Designing a minibinder against Immunity protein 21

A tyrosine in a loop of Immunity protein 21, from Streptomycetaceae, marks the site considered here. It offers both an aromatic ring and a hydroxyl group to the first helix of a 73-residue minibinder.

Target sequence: MISATARIWASNNQYWINGDVFDVGEWDYTGFNGLVAPIAAPGVLHDPGDFAVVMTGTETGPVSVTVEVAEHEPVPVDDGAWDEIVEVSLLLPGARPCVTTDMEDEAPLLPAFTAAGPGPFRVCVHARGRDAGQEELIVEDDPVEEHLIQVWPAPAAPTQVIKTSDTYGMSFRTPN

Starting binder sequence: MSKAERSARKGIKQLKTVLPVFRFQLSPDQTRQLRALLDEALEILATVGQRDPEAVEERIAEIIVEIEIVKHQ

A model of the two together, with the target as the first chain:
């Protein structure tokens, strides 16, 4: 297992998990789980996705992101420690798929998702503090929001929504 | 791919995420304004080879800030 933590600059409530995908097709996020969107051409939610968008409660500023890359499915974390947990499958074409920002800068302290082998990948995103991020919106220094991303090579499987509890995620899943 | 082209593609990708993801929170006026920004970013990309690259990068950076402003109207 390879693990690292970095501060990822969120911009307009997002960062990405991407290899070499530059375009998205039509915009249709029907059925979005509220945390991580696996996306394939033509820009629809799809299992597996070619890349993913991760939604942050922090609108602009740092989010603490830990990436753990393993050879096999990890032992489940204590889901009491996290507000939202969603597991997806991603293909992530490209030489070094990783967490990226809207500036397409690599997060050089975070491992590539290929560190334990080629894809497809199972990716489990955990988030806490997204409602605090929504209260702050612009975070200048210390993150108020934390994410854990667990990655392992595995056959593609449907999205699994394991836990939903923050108000921010609810706002994407239900009409007002 | 040039820096200017990459910049325009990032702005487009961000707008194509914001519009559908925030659809339940956006008013019709906010939606129209964000669609106008997307149309502008698409036009910038389509003509990127005829534009000043630094001006493209600056305008896209402004668009990203304008998304934030529009969302909070």
């Amino acid at each position: 297992m390879i693990s690292a933590t970095a501060r990822i600059w969120a911009s307009n409530n997002q960062y990405w998990i991407n290899g070499d995908v530059f375009d998205v097709g039509e915009w249709d996020y029907t059925g979005f789980n509220g945390l991580v969107a696996p996306i394939a051409a033509p820009g629809v939610l799809h299992d597996p996705g070619d890349f993913a968008v991760v939604m942050t409660g922090t609108e602009t500023g740092p989010v603490s992101v830990t990436v753990e890359v393993a050879e096999h499915e990890p032992v489940p974390v204590d889901d009491g420690a996290w507000d939202e947990i969603v597991e997806v499958s991603l293909l992530l074409p490209g030489a070094r798929p990783c967490v990226t920002t809207d500036m397409e800068d690599e997060a050089p302290l975070l491992p590539a998702f290929t560190a334990a082998g080629p894809g497809p990948f199972r990716v489990c995103v955990h988030a806490r503090g997204r409602d605090a991020g929504q209260e702050e919106l612009i975070v200048e220094d210390d993150p108020v929001e934390e994410h854990l991303i667990q990655v392992w090579p595995a056959p593609a499987a449907p999205t699994q929504v394991i836990k939903t509890s923050d108000t921010y995620g609810m706002s994407f899943r239900t009409p007002n | 791919m040039s820096k200017a082209e990459r910049s325009a593609r990032k702005g487009i990708k961000q707008l194509k995420t914001v519009l559908p993801v925030f659809r339940f929170q956006l008013s019709p006026d906010q939606t129209r304004q964000l669609r106008a920004l997307l149309d502008e970013a698409l036009e910038i990309l389509a003509t990127v080879g005829q534009r000043d690259p630094e001006a493209v990068e600056e305008r896209i950076a402004e668009i990203i800030v304008e998304i934030e402003i529009v969302k909070h109207q």

All the structures and binding outcomes below are computed, and none is measured. Each design is made from, and compared with, the best design so far, called the template.

1. Could K to Y at position 16, V to A at 18 and F to Y at 22 cost the binder some of its grip? Prediction: Yes, the grip loosens greatly. In helix 1, K16 hydrogen-bonds to the backbone of target V24 and G25, whereas Y16 only grazes target G25 and E26. Binder F22 rests against target N13, M55 and F172, but Y22 finds no lasting contact. Position 18 is marginal either way. The binder shifts on the target, and no single edit can be blamed.

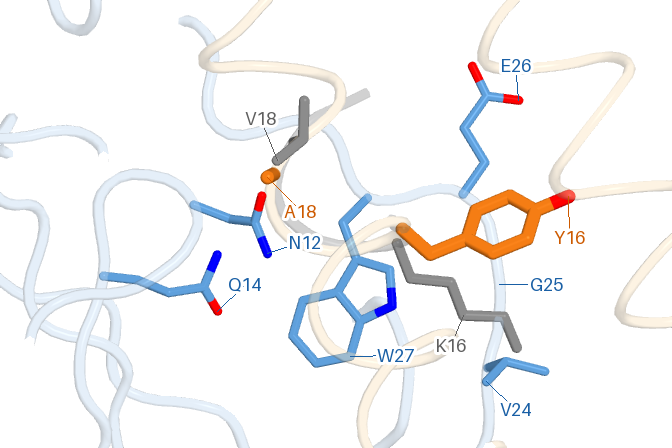
K to Y at 16 and V to A at 18, with old side chains gray, new ones orange, and target residues including Q14, V24, G25 and W27 blue. Dashes in these pictures mark polar contacts in a single prediction; the text follows the consensus of the predictions, so the two can differ.

2. Does R to T at position 23 damage the interface? Prediction: Yes, binding likely suffers. This loop arginine only brushes target Y29, T30, G31 and F172, and threonine keeps no steady contact. Binder K16 also loses its hydrogen bond to target G25, and binder T17 its bond to target Y29, suggesting that arginine helps seat helix 1.

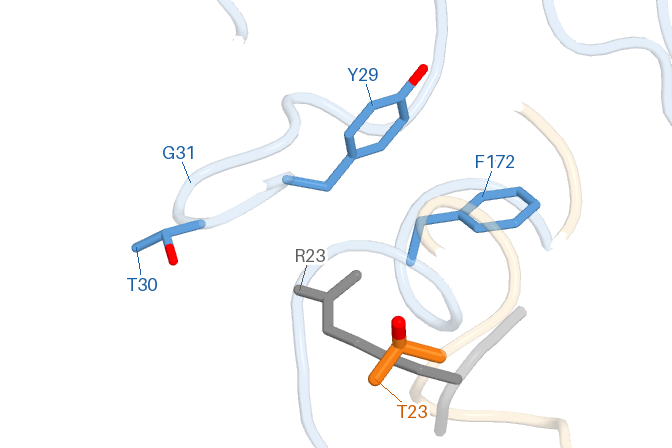
R to T at 23, beside target Y29, T30, G31 and F172.

3. Does the design with L to Q at position 19 gain or lose affinity compared with the template? Prediction: It loses a great deal. Neither side chain at this helix 1 position steadily touches the target, yet binder T17 loses its hold on target Y29, and binder V21 leaves target F32. Leucine may support the binder's own fold in a way polar glutamine cannot.

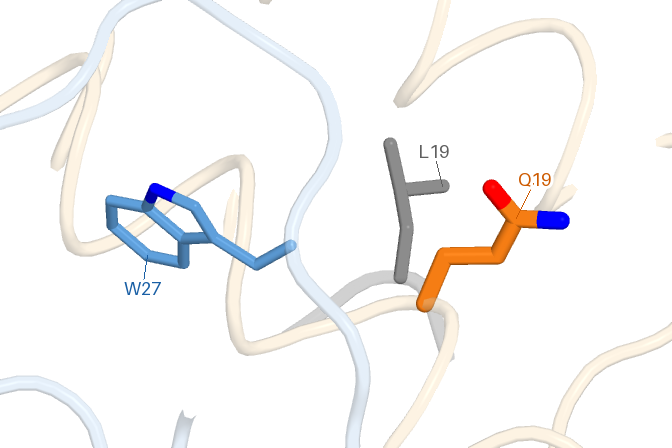
L to Q at 19, shown with target W27.

4. Do L to D at position 19, Q to L at 25 and E to L at 68 hurt or help binding? Prediction: They hurt badly. In the template, loop residue Q25 hydrogen-bonds to target S171, and E68 in helix 3 to target T60. Leucine side chains cannot form such bonds, and aspartate puts a charge at a previously hydrophobic position. The edited binder cannot be placed reliably, so there are no new contacts to explain the result.

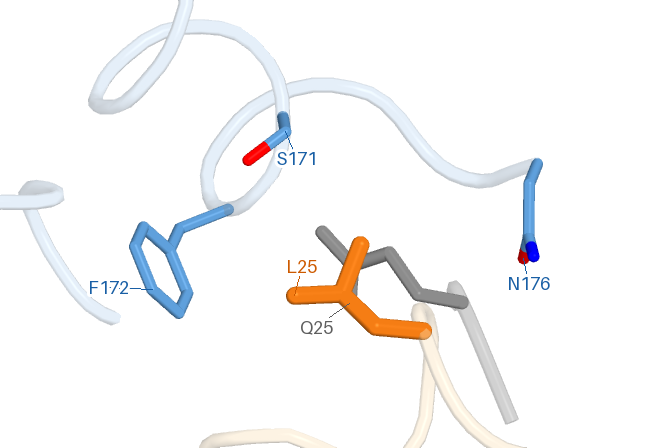
Q to L at 25, shown with target S171, F172 and N176.

5. Does F to R at position 22 raise or lower affinity? Prediction: It lowers affinity sharply. The phenylalanine in helix 1 lies against target N13, M55 and F172. Arginine trades that packing for a salt bridge with target E59, and the binder loses hydrogen bonds to target V24 and Y29. A charge pair seems a poor substitute for covering this largely hydrophobic patch.

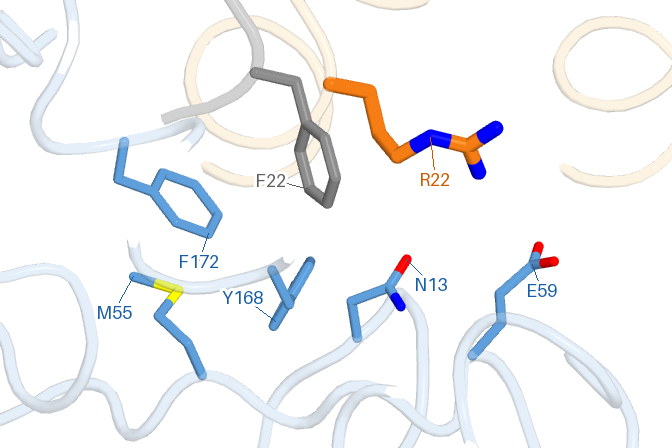
F to R at 22, among target N13, M55, E59 and F172.

6. Could R to K at position 9, Q to N at 14 and I to F at 67 weaken the binder's grip? Prediction: Yes, the grip loosens. In helix 1, position 9 moves from target F22 to V24, while N14 keeps a hydrogen bond to target N12 and exchanges target D102 for S11. In helix 3, F67 only skims target N12, where isoleucine packs, and binder I64 loses its backbone bond to that residue. Disturbance around target N12 may contribute, but the edits are not separated.

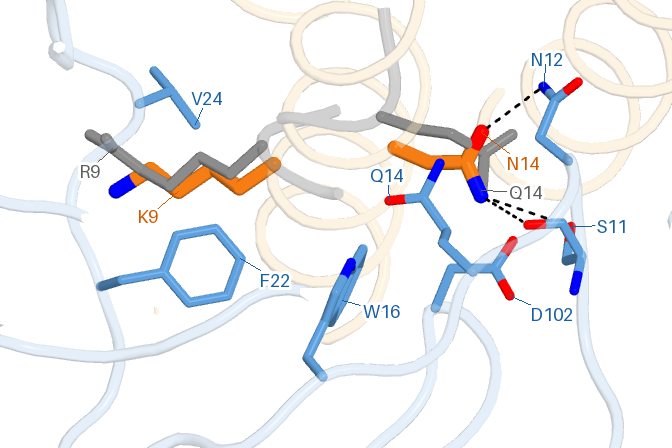
Q to N at 14 and R to K at 9, with target S11, N12, F22, V24 and D102.

7. Can you tell whether L to H at position 19 damages the interface? Prediction: Yes, binding likely suffers severely. Histidine, like leucine, makes no stable target contact, but binder T17 parts from target Y29 and binder V21 from target F172. The resemblance to the glutamine design supports the inference that L19 holds helix 1 in position indirectly.

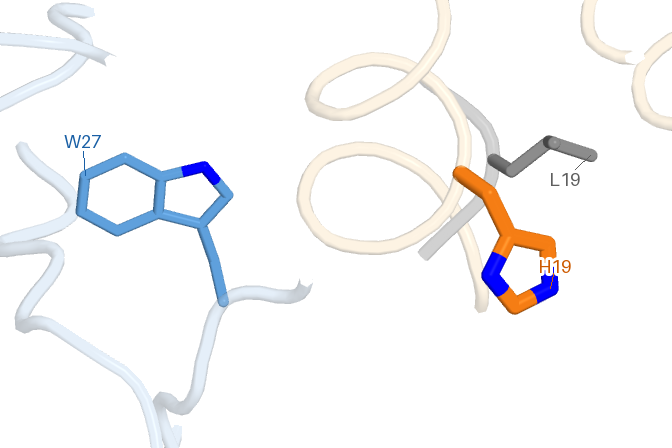
L to H at 19, shown with target W27.

8. Compared with the template, does the design with Q to L at position 25 alone gain or lose affinity? Prediction: It loses affinity. The loop glutamine hydrogen-bonds to both the backbone and side chain of target S171. Leucine lies against target S171 and F172 without those bonds, and binder T17 loses contact with target Y29. A polar side chain appears better suited here.

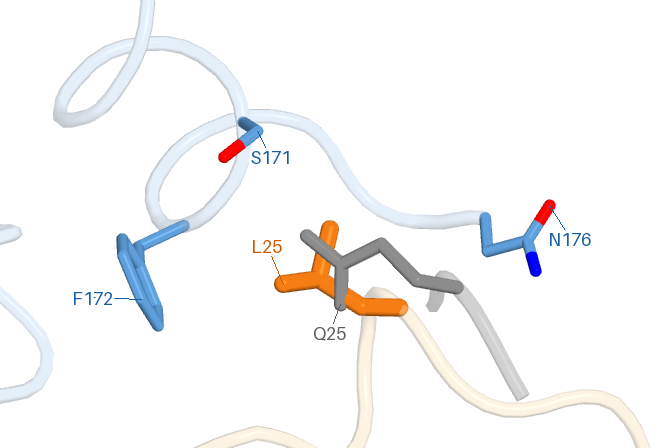
Q to L at 25, near target S171, F172 and N176.

9. Does E to R at position 68 hurt or help binding? Prediction: It helps. The glutamate in helix 3 sits close to target E59, another negative charge. Arginine gives up a hydrogen bond to target T60 and packs against target E59 and I138. No salt bridge appears, so relief of repulsion is a plausible explanation. This design becomes the template.

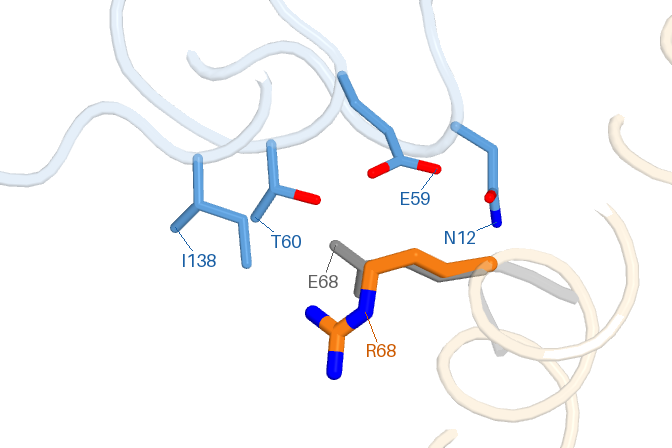
E to R at 68, with target N12, E59, T60 and I138.

10. Does the design with V to R at position 21, I to F at 67 and R to H at 68 gain or lose affinity? Prediction: It loses heavily. Binder V21 nestles among target Y29, F32, M55 and F172, of which arginine keeps only M55. In helix 3, F67 loses target N12, and H68 gives up target E59 and I138. A charge in the hydrophobic patch is probably costly, though all three edits shed contacts.

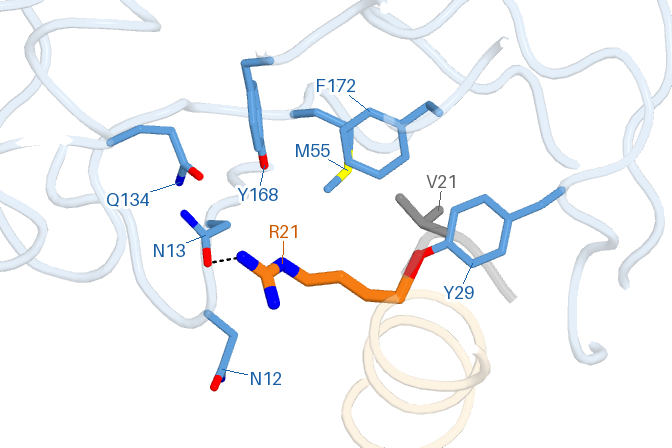
V to R at 21, with target Y29, M55, Y168 and F172.

11. Could K to R at position 13, P to F at 20 and F to G at 24 cost the binder some grip? Prediction: No, the grip tightens. R13 keeps lysine's contacts with target W16 and W27 and its bond to the backbone of target G19. F20 covers target T30 as well as Y29, and removing proline may steady helix 1. In the loop, G24 surrenders packing against target F172, T174 and P175 but retains the backbone bond to target N176. The credit cannot be divided, and all three edits join R68 in the template.

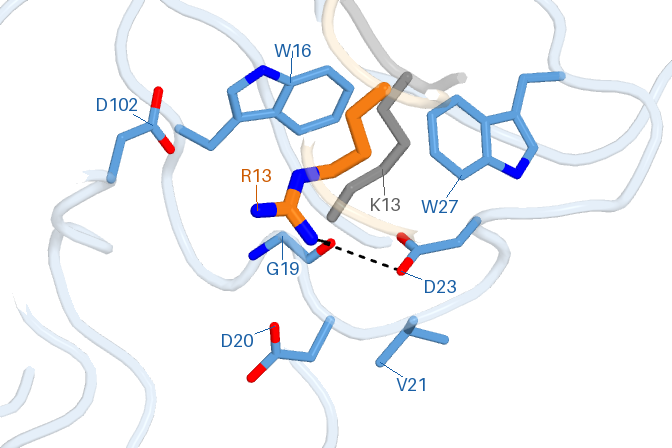
K to R at 13, near target W16, G19 and W27.

12. Do K to Y at position 10, V to Y at 18 and I to Q at 67 damage the interface? Prediction: Yes, binding likely suffers greatly. Y10 keeps lysine's contact with target D102 and adds target M103 and a hydrogen bond to target S11. Position 18 still scarcely reaches the target, and position 67 still meets target N12. Binder T17 loses target M55, but the contacts do not explain so large a decline.

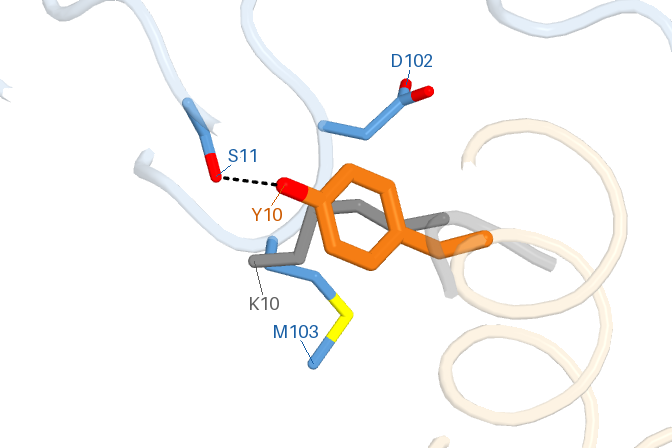
K to Y at 10, beside target S11, D102 and M103.

13. Does the design with I to K at position 64 gain or lose affinity relative to the template? Prediction: Neither; affinity is roughly conserved. The bond from this helix 3 position to target N12 uses the binder's backbone and survives. Lysine adds a salt bridge with target D102, perhaps offset by the cost of drawing charges out of water. The template keeps I64.

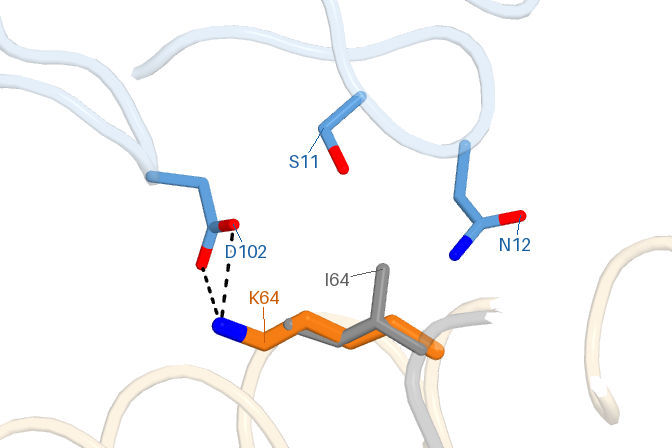
I to K at 64, with target S11, N12 and D102.

14. Does H to R at position 72 hurt or help binding? Prediction: Neither, to any clear degree. Near the end of helix 3, histidine hydrogen-bonds to target E59 and leans on target L137. Arginine forms a salt bridge with target E59 instead, while binder contacts with target D102 and V24 slip elsewhere. Gains and losses appear to cancel, and H72 stays.

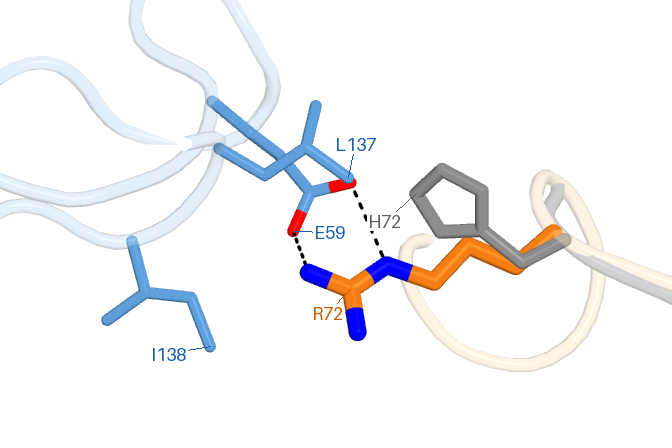
H to R at 72, near target E59, L137 and I138.

15. Do R to E at position 9, L to I at 42 and R to M at 68 raise or lower affinity? Prediction: Neither; affinity is about unchanged. R9 hardly meets the target, whereas E9 rests on target F22. In helix 2, I42 touches target V24 as leucine does. M68 preserves arginine's contacts with target N12 and E59, hinting that position 68 need not be positive, though the other edits could mask a difference. None is carried forward.

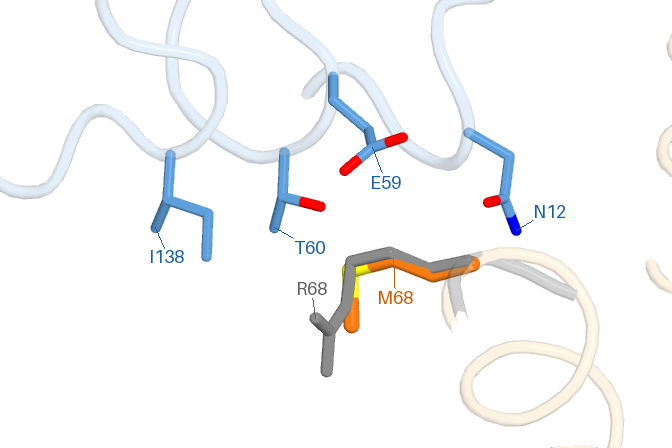
R to M at 68, with target N12, E59, T60 and I138.

16. Could R to T at position 6, V to I at 21 and R to K at 68 loosen the binder's grip? Prediction: Yes, it loosens. Position 6 has no lasting target contact either way. I21 adds target Y29 to valine's partners, while K68 stays against target E59 but loses the backbone bond to target N12. Binder R13 also loses its bond to target G19, and binder T17 its contact with target V53. The larger isoleucine may nudge helix 1, but its effect is not isolated.

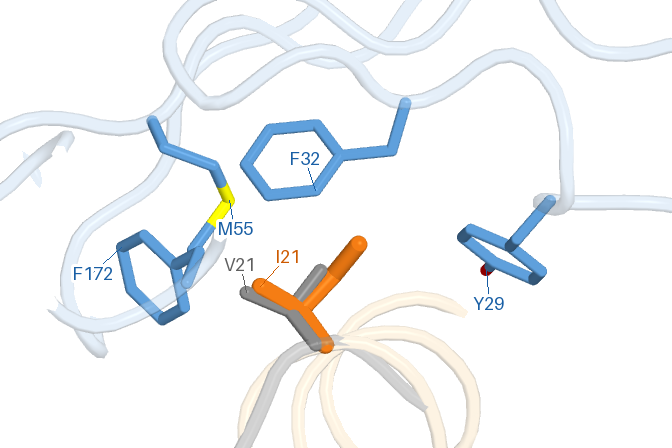
V to I at 21, among target Y29, F32, M55 and F172.

The best design overall is design 11, which carries K to R at 13, P to F at 20, F to G at 24 and E to R at 68. It is predicted to bind far better than the starting binder, with a confidently modelled interface.

Final binder sequence: MSKAERSARKGIRQLKTVLFVFRGQLSPDQTRQLRALLDEALEILATVGQRDPEAVEERIAEIIVEIRIVKHQ

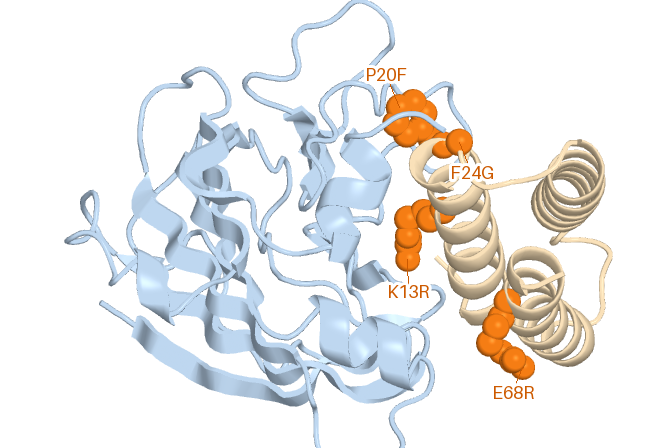
The whole final complex, with the target pale blue, the binder pale orange and side chains that differ from the start as orange spheres.

The predictions favor an interface carried by binder helix 1. They favor hydrophobic side chains at 21 and 22, with valine against target F32, M55 and F172 and phenylalanine against target N13, M55 and F172. Binder T17 is never edited, but its hydrogen bond to target Y29 disappears in many poorer designs. Long basic side chains at 13 and 16 reach the target's backbone, and R13, F20 and G24 are favored as a set. Leucine at 19 and arginine at 23 are worth keeping despite little direct contact, as is glutamine at 25 for bonding to target S171.

In helix 3, the predictions favor staying close to target N12 and facing target E59 with non-acidic residues such as R68, K71 and H72. Extra salt bridges bring no predicted gain by themselves. The choices to avoid are an acid at 68, polar replacements at 19, leucine at 25, and a charge at 22 or, less certainly, at 21.